# Editing a minibinder against a Psychrosphaera ABC transporter domain-containing protein

Target sequence: MLTCFSIVKRYGSKPIINNFSHDFTTNNTKVIGPNGSGKSTLLRLLAGLEMPTKGKINSSAPLTELISISSDSITPPEFLSTAEVTELFQRYSHFDNTYYQNVIKQLDLGEFEHKKFAKLSSGTKKKFSVLWALSQHSEILILDEPFASLDQDSQSVFKKIIQADDRKLIFVDHENILDFDDSVHV

Starting binder sequence: GEDDDEKLAKKLEKWLKKYEKQADKVKKSFERVKKDDSDENIEKFEKDIEQLAKKNPFLAMIIRKFLNNN

In silico complex, binder last:
Amino acid sequence: MLTCFSIVKRYGSKPIINNFSHDFTTNNTKVIGPNGSGKSTLLRLLAGLEMPTKGKINSSAPLTELISISSDSITPPEFLSTAEVTELFQRYSHFDNTYYQNVIKQLDLGEFEHKKFAKLSSGTKKKFSVLWALSQHSEILILDEPFASLDQDSQSVFKKIIQADDRKLIFVDHENILDFDDSVHV
Amino acid sequence: GEDDDEKLAKKLEKWLKKYEKQADKVKKSFERVKKDDSDENIEKFEKDIEQLAKKNPFLAMIIRKFLNNN
């Protein structure tokens, strides 16, 4: 499924991840650690967006097919509208348009589709980022701070949406909103 | 359709010019992997796309999804 063997990640001379090993056997895993400890770096490694400097990640399928990810560290181009970013996901992933449009209606996000993504509020950017990850077909969902920048009402809606998703979940959540079966420390 | 594909492709080309050096490296190393999928060529490709990801993780993500679909 998904297993890390002695993962090391360095940027230049500074180690960011140092000897991380874990077998993600449970359904919900929380990644815990202080800001700057490498949590977002670990999530990008698990999603196959970066290679470890040392160690191996074993998976049942290519990581980029196995996993969909939401993280503020993955920012769309400034000149694209929100709808144009969505079109990239529609063209280059298995994207559930019916699901996406239903949640757009539920959250009243339609007014933002033609606006440049870079000009959206932090909360609105977060809503689209999480929704894009949820709307991609994958076996594992990775959510990096899915509730940050959201008001309480939006947090409650996304909590219900995420809880209804049956996929394996790996997440960072400083708001302590989601339950988990296992945890890892970075 | 085809017109939407061309419009999006033009926007992507403009965006790729901003990262032209890294994108050219990724393109060249990917073509080597297509010709010869040795571990050495795969490692070079992964290193080149990682350099792009340091500057633009989103672009690196889209490129990987595109390559997996082709």

The target is an ABC transporter domain-containing protein from Psychrosphaera, and the binder is a 70-residue, three-helix miniprotein. All structures and binding outcomes here are computer predictions, not measurements.

The site centres on a hydrophobic surface formed by the target's I74 to P77 loop and a helix carrying V85, L88, F89 and Y92. Binder helix 3 lies across it. Helix 1 meets target F79 and the charged E84, E87 and R91, while helix 2 reaches the loop bearing target E50 and M51. Each variant is built on the best design so far, the incumbent, and compared with it.

## 1. Position 8

The predicted outcome for L to F at position 8, against the starting design, is a wash. The helix 1 leucine rests on target E87, L88 and R91. Phenylalanine keeps those neighbours and also reaches target E84, but the extra reach brings no evident benefit. Leucine stays.

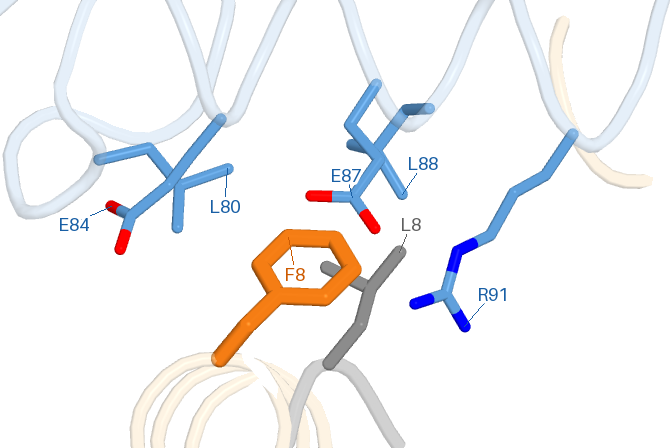
L to F at position 8 (old side chain gray, new orange) beside target E84, E87, L88 and R91 (blue). Dashes in these pictures mark polar contacts in a single prediction; some don't hold up in repeat predictions, and the text doesn't count them.

## 2. Position 8

With W in place of L at position 8, the complex is expected to be about as stable as before. Tryptophan touches target E84 and L88 but gives up E87 and R91. The position seems to accept large rings without rewarding them, and the edit is dropped.

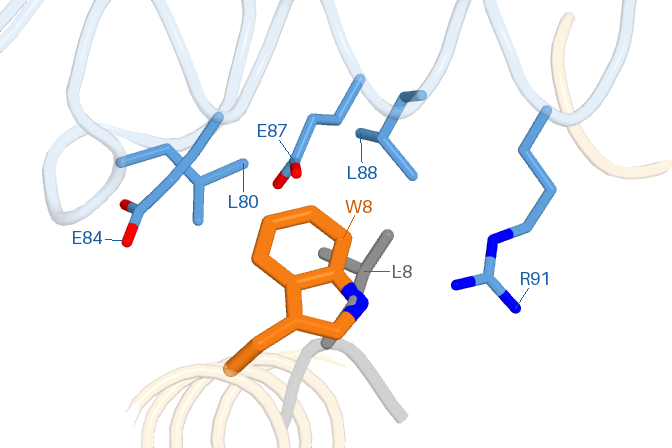
L to W at position 8, near target E84, E87, L88 and R91.

## 3. Positions 8 and 50

For L to A at position 8 with E to F at position 50, predicted binding is essentially unchanged. Alanine loses the leucine's contacts and touches only target E84. On helix 2, binder E50 forms a salt bridge with target K9 but lies near the like charge of target E50. Phenylalanine removes both interactions and lies along target G48 through M51.

The edits might offset each other, or each might matter little. Neither is kept.

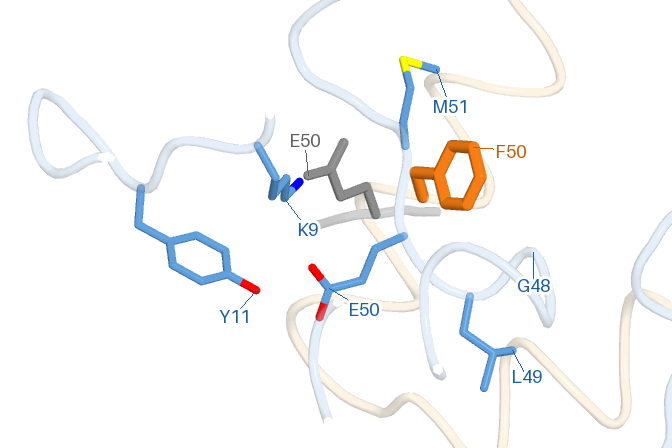
E to F at position 50, with target K9, Y11 and G48 through M51.

## 4. Positions 58 and 66

Calculations indicate that F to N at position 58, together with F to I at position 66, disfavors complex formation. In the incumbent, binder F58 sits between the target's I74 to P77 loop and its V85, L88 and F89, while binder F66 leans on target Y92.

The variant cannot be placed reliably, so its contacts are unknown. A small polar amide is probably a poor replacement for a ring in such hydrophobic surroundings, though the edit at 66 may contribute. Both are discarded.

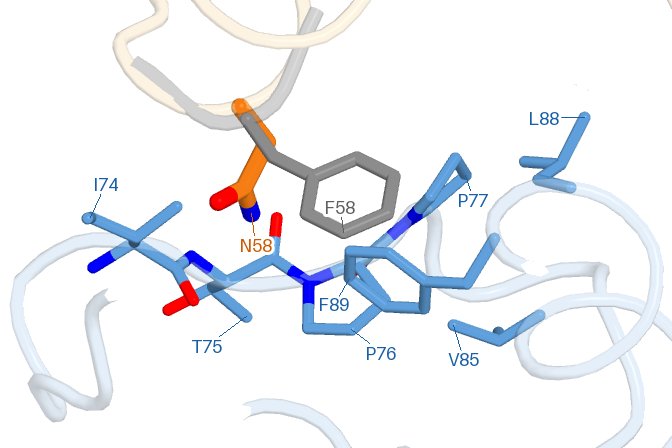
F to N at position 58, overlaid on the incumbent's pose, among target I74 through P77, V85, L88 and F89.

## 5. Positions 5 and 58

The binder bearing D to I at position 5 and F to H at position 58 is predicted to underperform the incumbent. Isoleucine cannot make the salt bridge that binder D5 forms with target R91. Histidine keeps a ring at 58, but a smaller, more polar one.

Again the binding geometry is uncertain, and the edits are dropped. Both losses involving binder F58 fit a need for a large nonpolar side chain there, although neither isolates it.

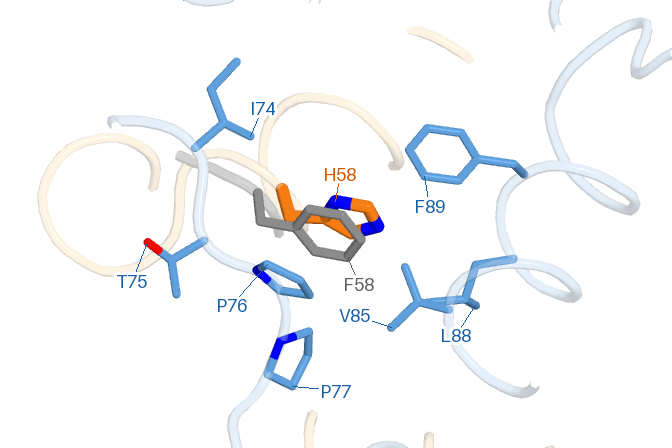
F to H at position 58, with target I74 through P77, V85, L88 and F89.

## 6. Position 1

By the model's reckoning, G to A at position 1 gives about as good a binder as the incumbent. Neither residue makes lasting contact with the target, so a methyl group at the chain's tip probably has nothing to act on. Glycine stays.

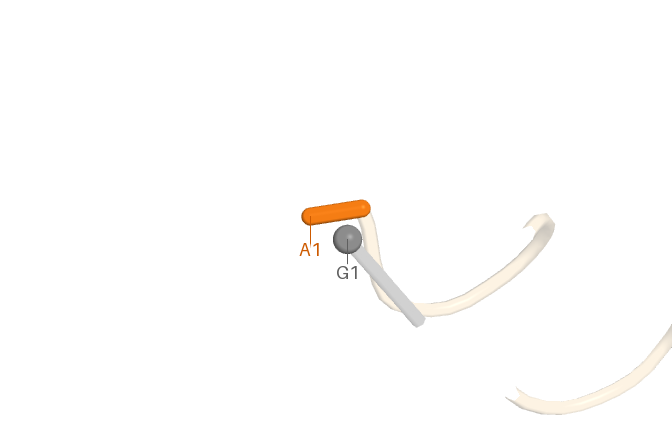
G to A at position 1, with no target residue near enough to show.

## 7. Position 69

The computed outcome for N to S at position 69 is neither gain nor loss. The asparagine, at the end of helix 3, hydrogen bonds to the backbone of target Y92. The serine variant's placement is too uncertain to say whether anything replaces that bond. Asparagine is retained.

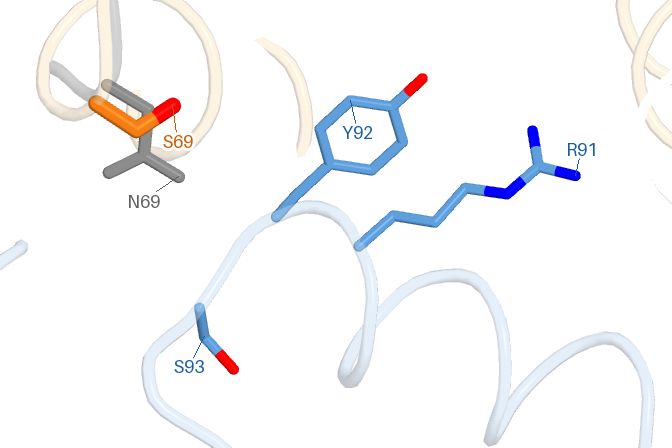
N to S at position 69, beside target R91, Y92 and S93.

## 8. Positions 50, 61 and 65

If the binder acquires E to S at position 50, M to L at position 61 and K to L at position 65, the complex is predicted to be more stable. Serine gives up the salt bridge to target K9, removes the like-charge pairing with target E50 and hydrogen bonds to the backbone of target M51.

On helix 3, L61 keeps methionine's contacts with target L49 and F89 but loses I74. L65 trades lysine's hydrogen bond to target Q136 for contact with F89 and S93, while still touching Y92. Binder I62 also comes against target L88.

Better cover of the hydrophobic surface and less repulsion are both plausible causes, and no single edit can be credited. All three carry forward into the new incumbent.

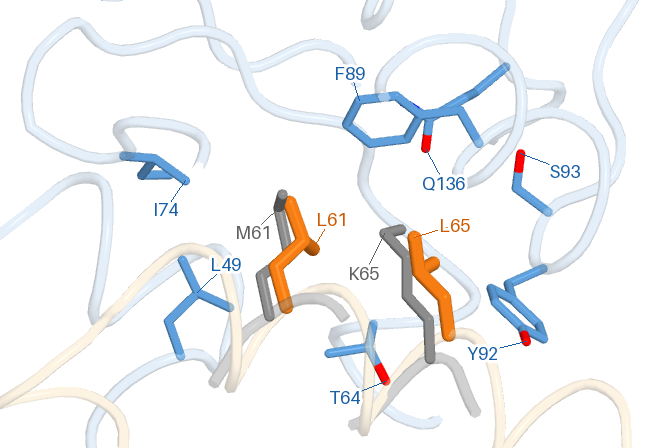
K to L at position 65 and M to L at position 61, with target L49, I74, F89, Y92, S93 and Q136.

## 9. Position 68

For N to S at position 68, modelled binding is about level with the incumbent. Asparagine hydrogen bonds to the backbone of target T64 and touches E65. Serine loses the latter contact but also bonds to T64, which may be why it substitutes adequately. The edit is not adopted.

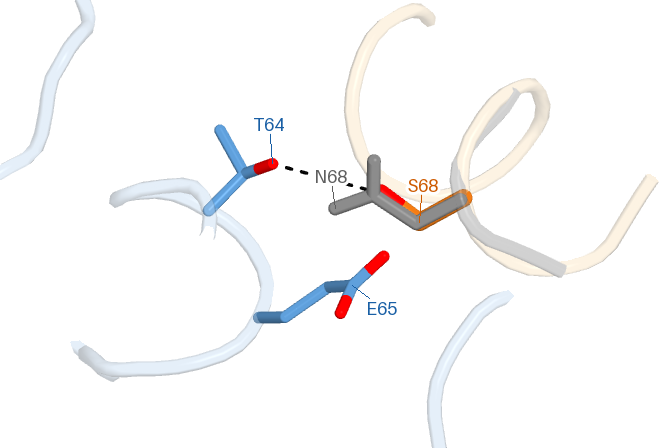
N to S at position 68, next to target T64 and E65.

## 10. Position 64

The calculations indicate that R to M at position 64 favors complex formation. The helix 3 arginine lies against target G48 and T64 and hydrogen bonds to the G48 backbone. Methionine loses that bond, keeps both neighbours and adds target L49. A flexible nonpolar chain may suit this spot because it reaches the leucine without the cost of partly burying a charge. This variant becomes the incumbent.

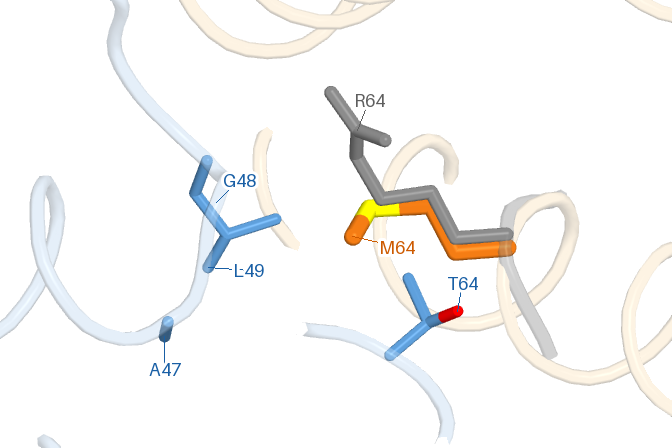
R to M at position 64, with target A47, G48, L49 and T64.

## 11. Positions 15 and 53

The binder bearing W to L at position 15 and A to I at position 53 falls far below the incumbent in predicted binding. Each position keeps its partners: target P77 and F79 for residue 15, and target L49 for residue 53. Elsewhere, binder K47, P57 and M64 lose contact with target M51, I74 and G48, respectively.

Leucine offers less surface than tryptophan, and the bulkier, branched isoleucine may wedge helix 2 away from the target. Either could be responsible, and both edits are rejected.

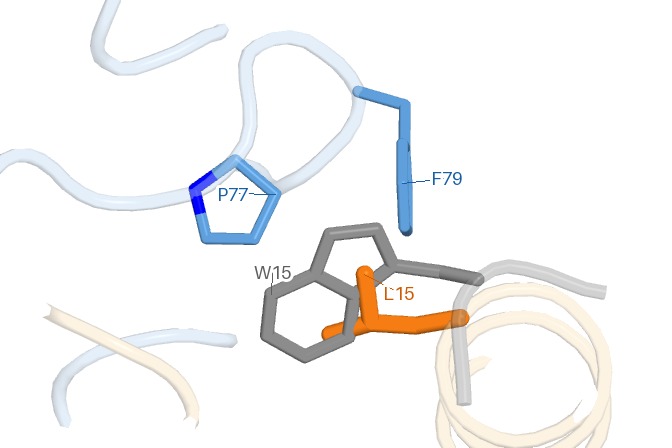
W to L at position 15, against target P77 and F79.

## 12. Position 68

The model rates the variant with N to E at position 68 about as strong a binder as the incumbent. Asparagine here touches target E65. Glutamate adds a hydrogen bond to target T64 but brings a negative charge close to E65, and the effects may cancel. The incumbent stands.

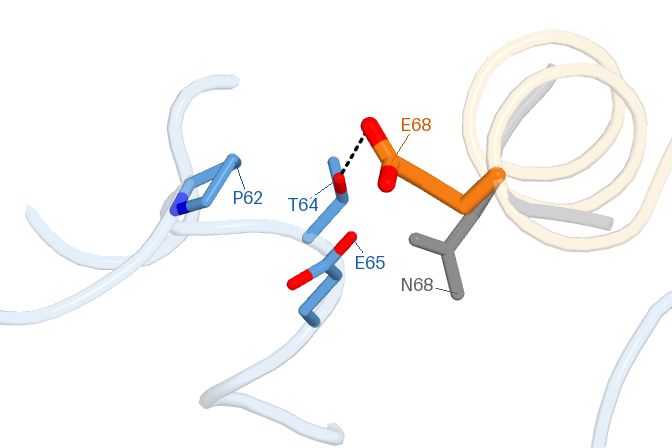
N to E at position 68, near target P62, T64 and E65.

## 13. Positions 6 and 46

The predicted outcome for E to T at position 6 with E to K at position 46 is a gain. Residue 6, on helix 1, has no persistent target contact in either form, and residue 46, on helix 2, only grazes target M51 before and after. Binder L61 gains target I69, while binder M64 loses target G48.

These contacts do not explain the result. A more positive binder might suit a site with several glutamates, but that is conjecture. Both edits carry forward.

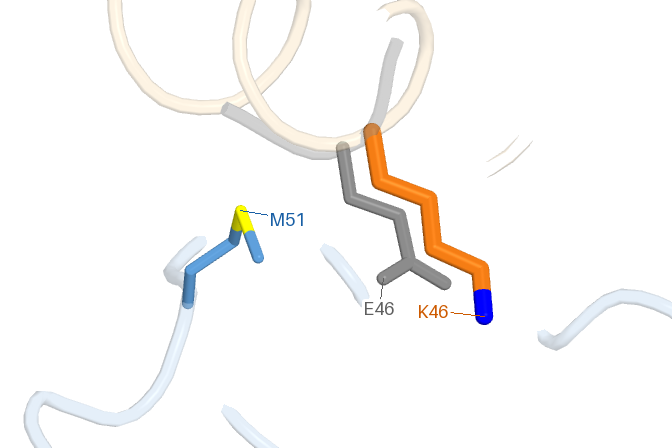
E to K at position 46, beside target M51.

## 14. Positions 43 and 49

Given E to F at position 43 and I to V at position 49, the complex is expected to be more stable. Both lie on helix 2. Where glutamate hardly reaches target M51, phenylalanine settles against it, a commonly favorable pairing of ring and methionine. Residue 49 only brushes target G48 in either form.

Binder F30 and V33 now meet target L63. Meanwhile binder K47 leaves target M51, binder S50 loses its hydrogen bond to that residue, and binder N68 leaves target E65. The gain could reflect the new ring, a repacking around the smaller valine, or both. The pair is kept.

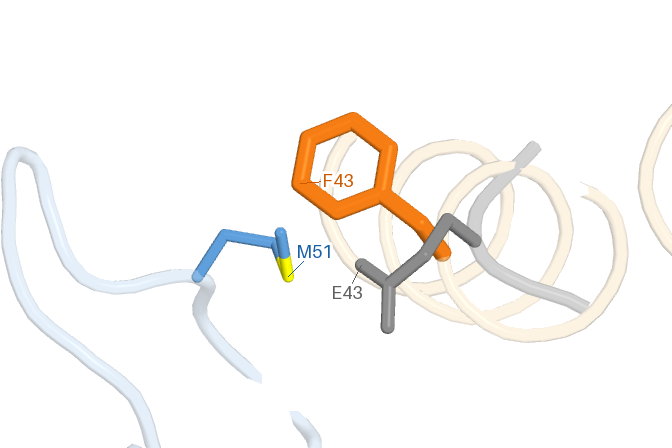
E to F at position 43, beside target M51.

## 15. Positions 3, 15 and 66

For D to P at position 3, W to F at position 15 and F to Y at position 66, predicted binding is weakened. Residue 3 makes no stable target contact either way. Binder F15 still meets target P77 and F79, and binder Y66 still meets target Y92. Binder N68 regains target E65, but binder F30 and V33 come off target L63.

This second loss with a smaller residue at 15 suggests that tryptophan's broad ring matters, though the proline in helix 1 or the added hydroxyl could also be responsible. None of the edits is kept.

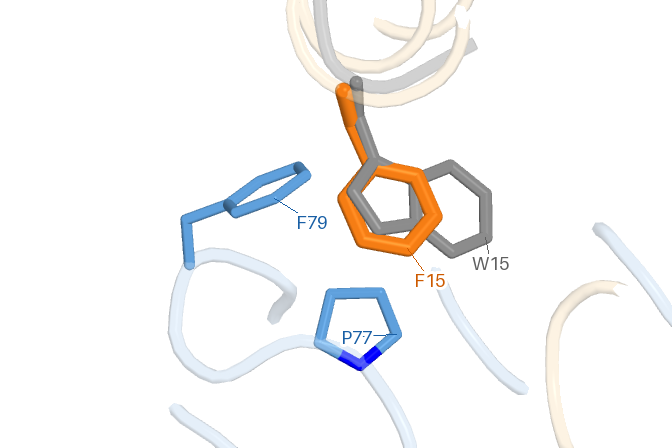
W to F at position 15, against target P77 and F79.

## The final design

Variant 14 is the best overall, with a confidently modelled interface and predicted binding far better than the start. It combines the edits of variants 8, 10, 13 and 14, giving binder T6, F43, K46, V49, S50, L61, M64 and L65.

Final sequence: GEDDDTKLAKKLEKWLKKYEKQADKVKKSFERVKKDDSDENIFKFKKDVSQLAKKNPFLALIIMLFLNNN

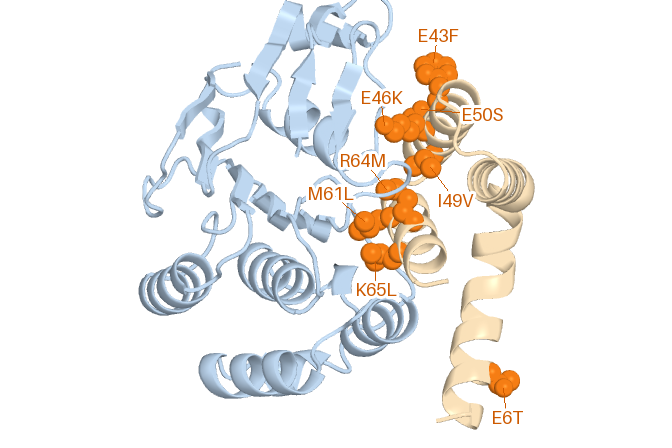
The final complex, with the target pale blue, the binder pale orange and side chains that differ from the start as orange spheres.

## What this target wants from a binder

The predictions favor a nonpolar face on helix 3. Binder F58 fills the space between the target's I74 to P77 loop and the adjacent helix, while binder L61, I62, L65 and F66 cover target F89 and Y92. Methionine is preferred to arginine at 64, the only gain traced to a single edit, although its contacts do not persist in the final complex.

On helix 1, the favored design holds W15 against target P77 and F79, and binder D5 and K11 form salt bridges with target R91 and E84. On helix 2, it replaces glutamates near target M51 with an aromatic F43, a basic K46 and a small polar S50, each introduced alongside other edits. Binder position 8 tolerates varied sizes, and 68 and 69 accept the polar alternatives tried.

The predictions argue against polar residues at binder position 58, smaller side chains at 15 and possibly extra bulk at 53 or replacement of F66, with the caution that each of these was tested only in combination.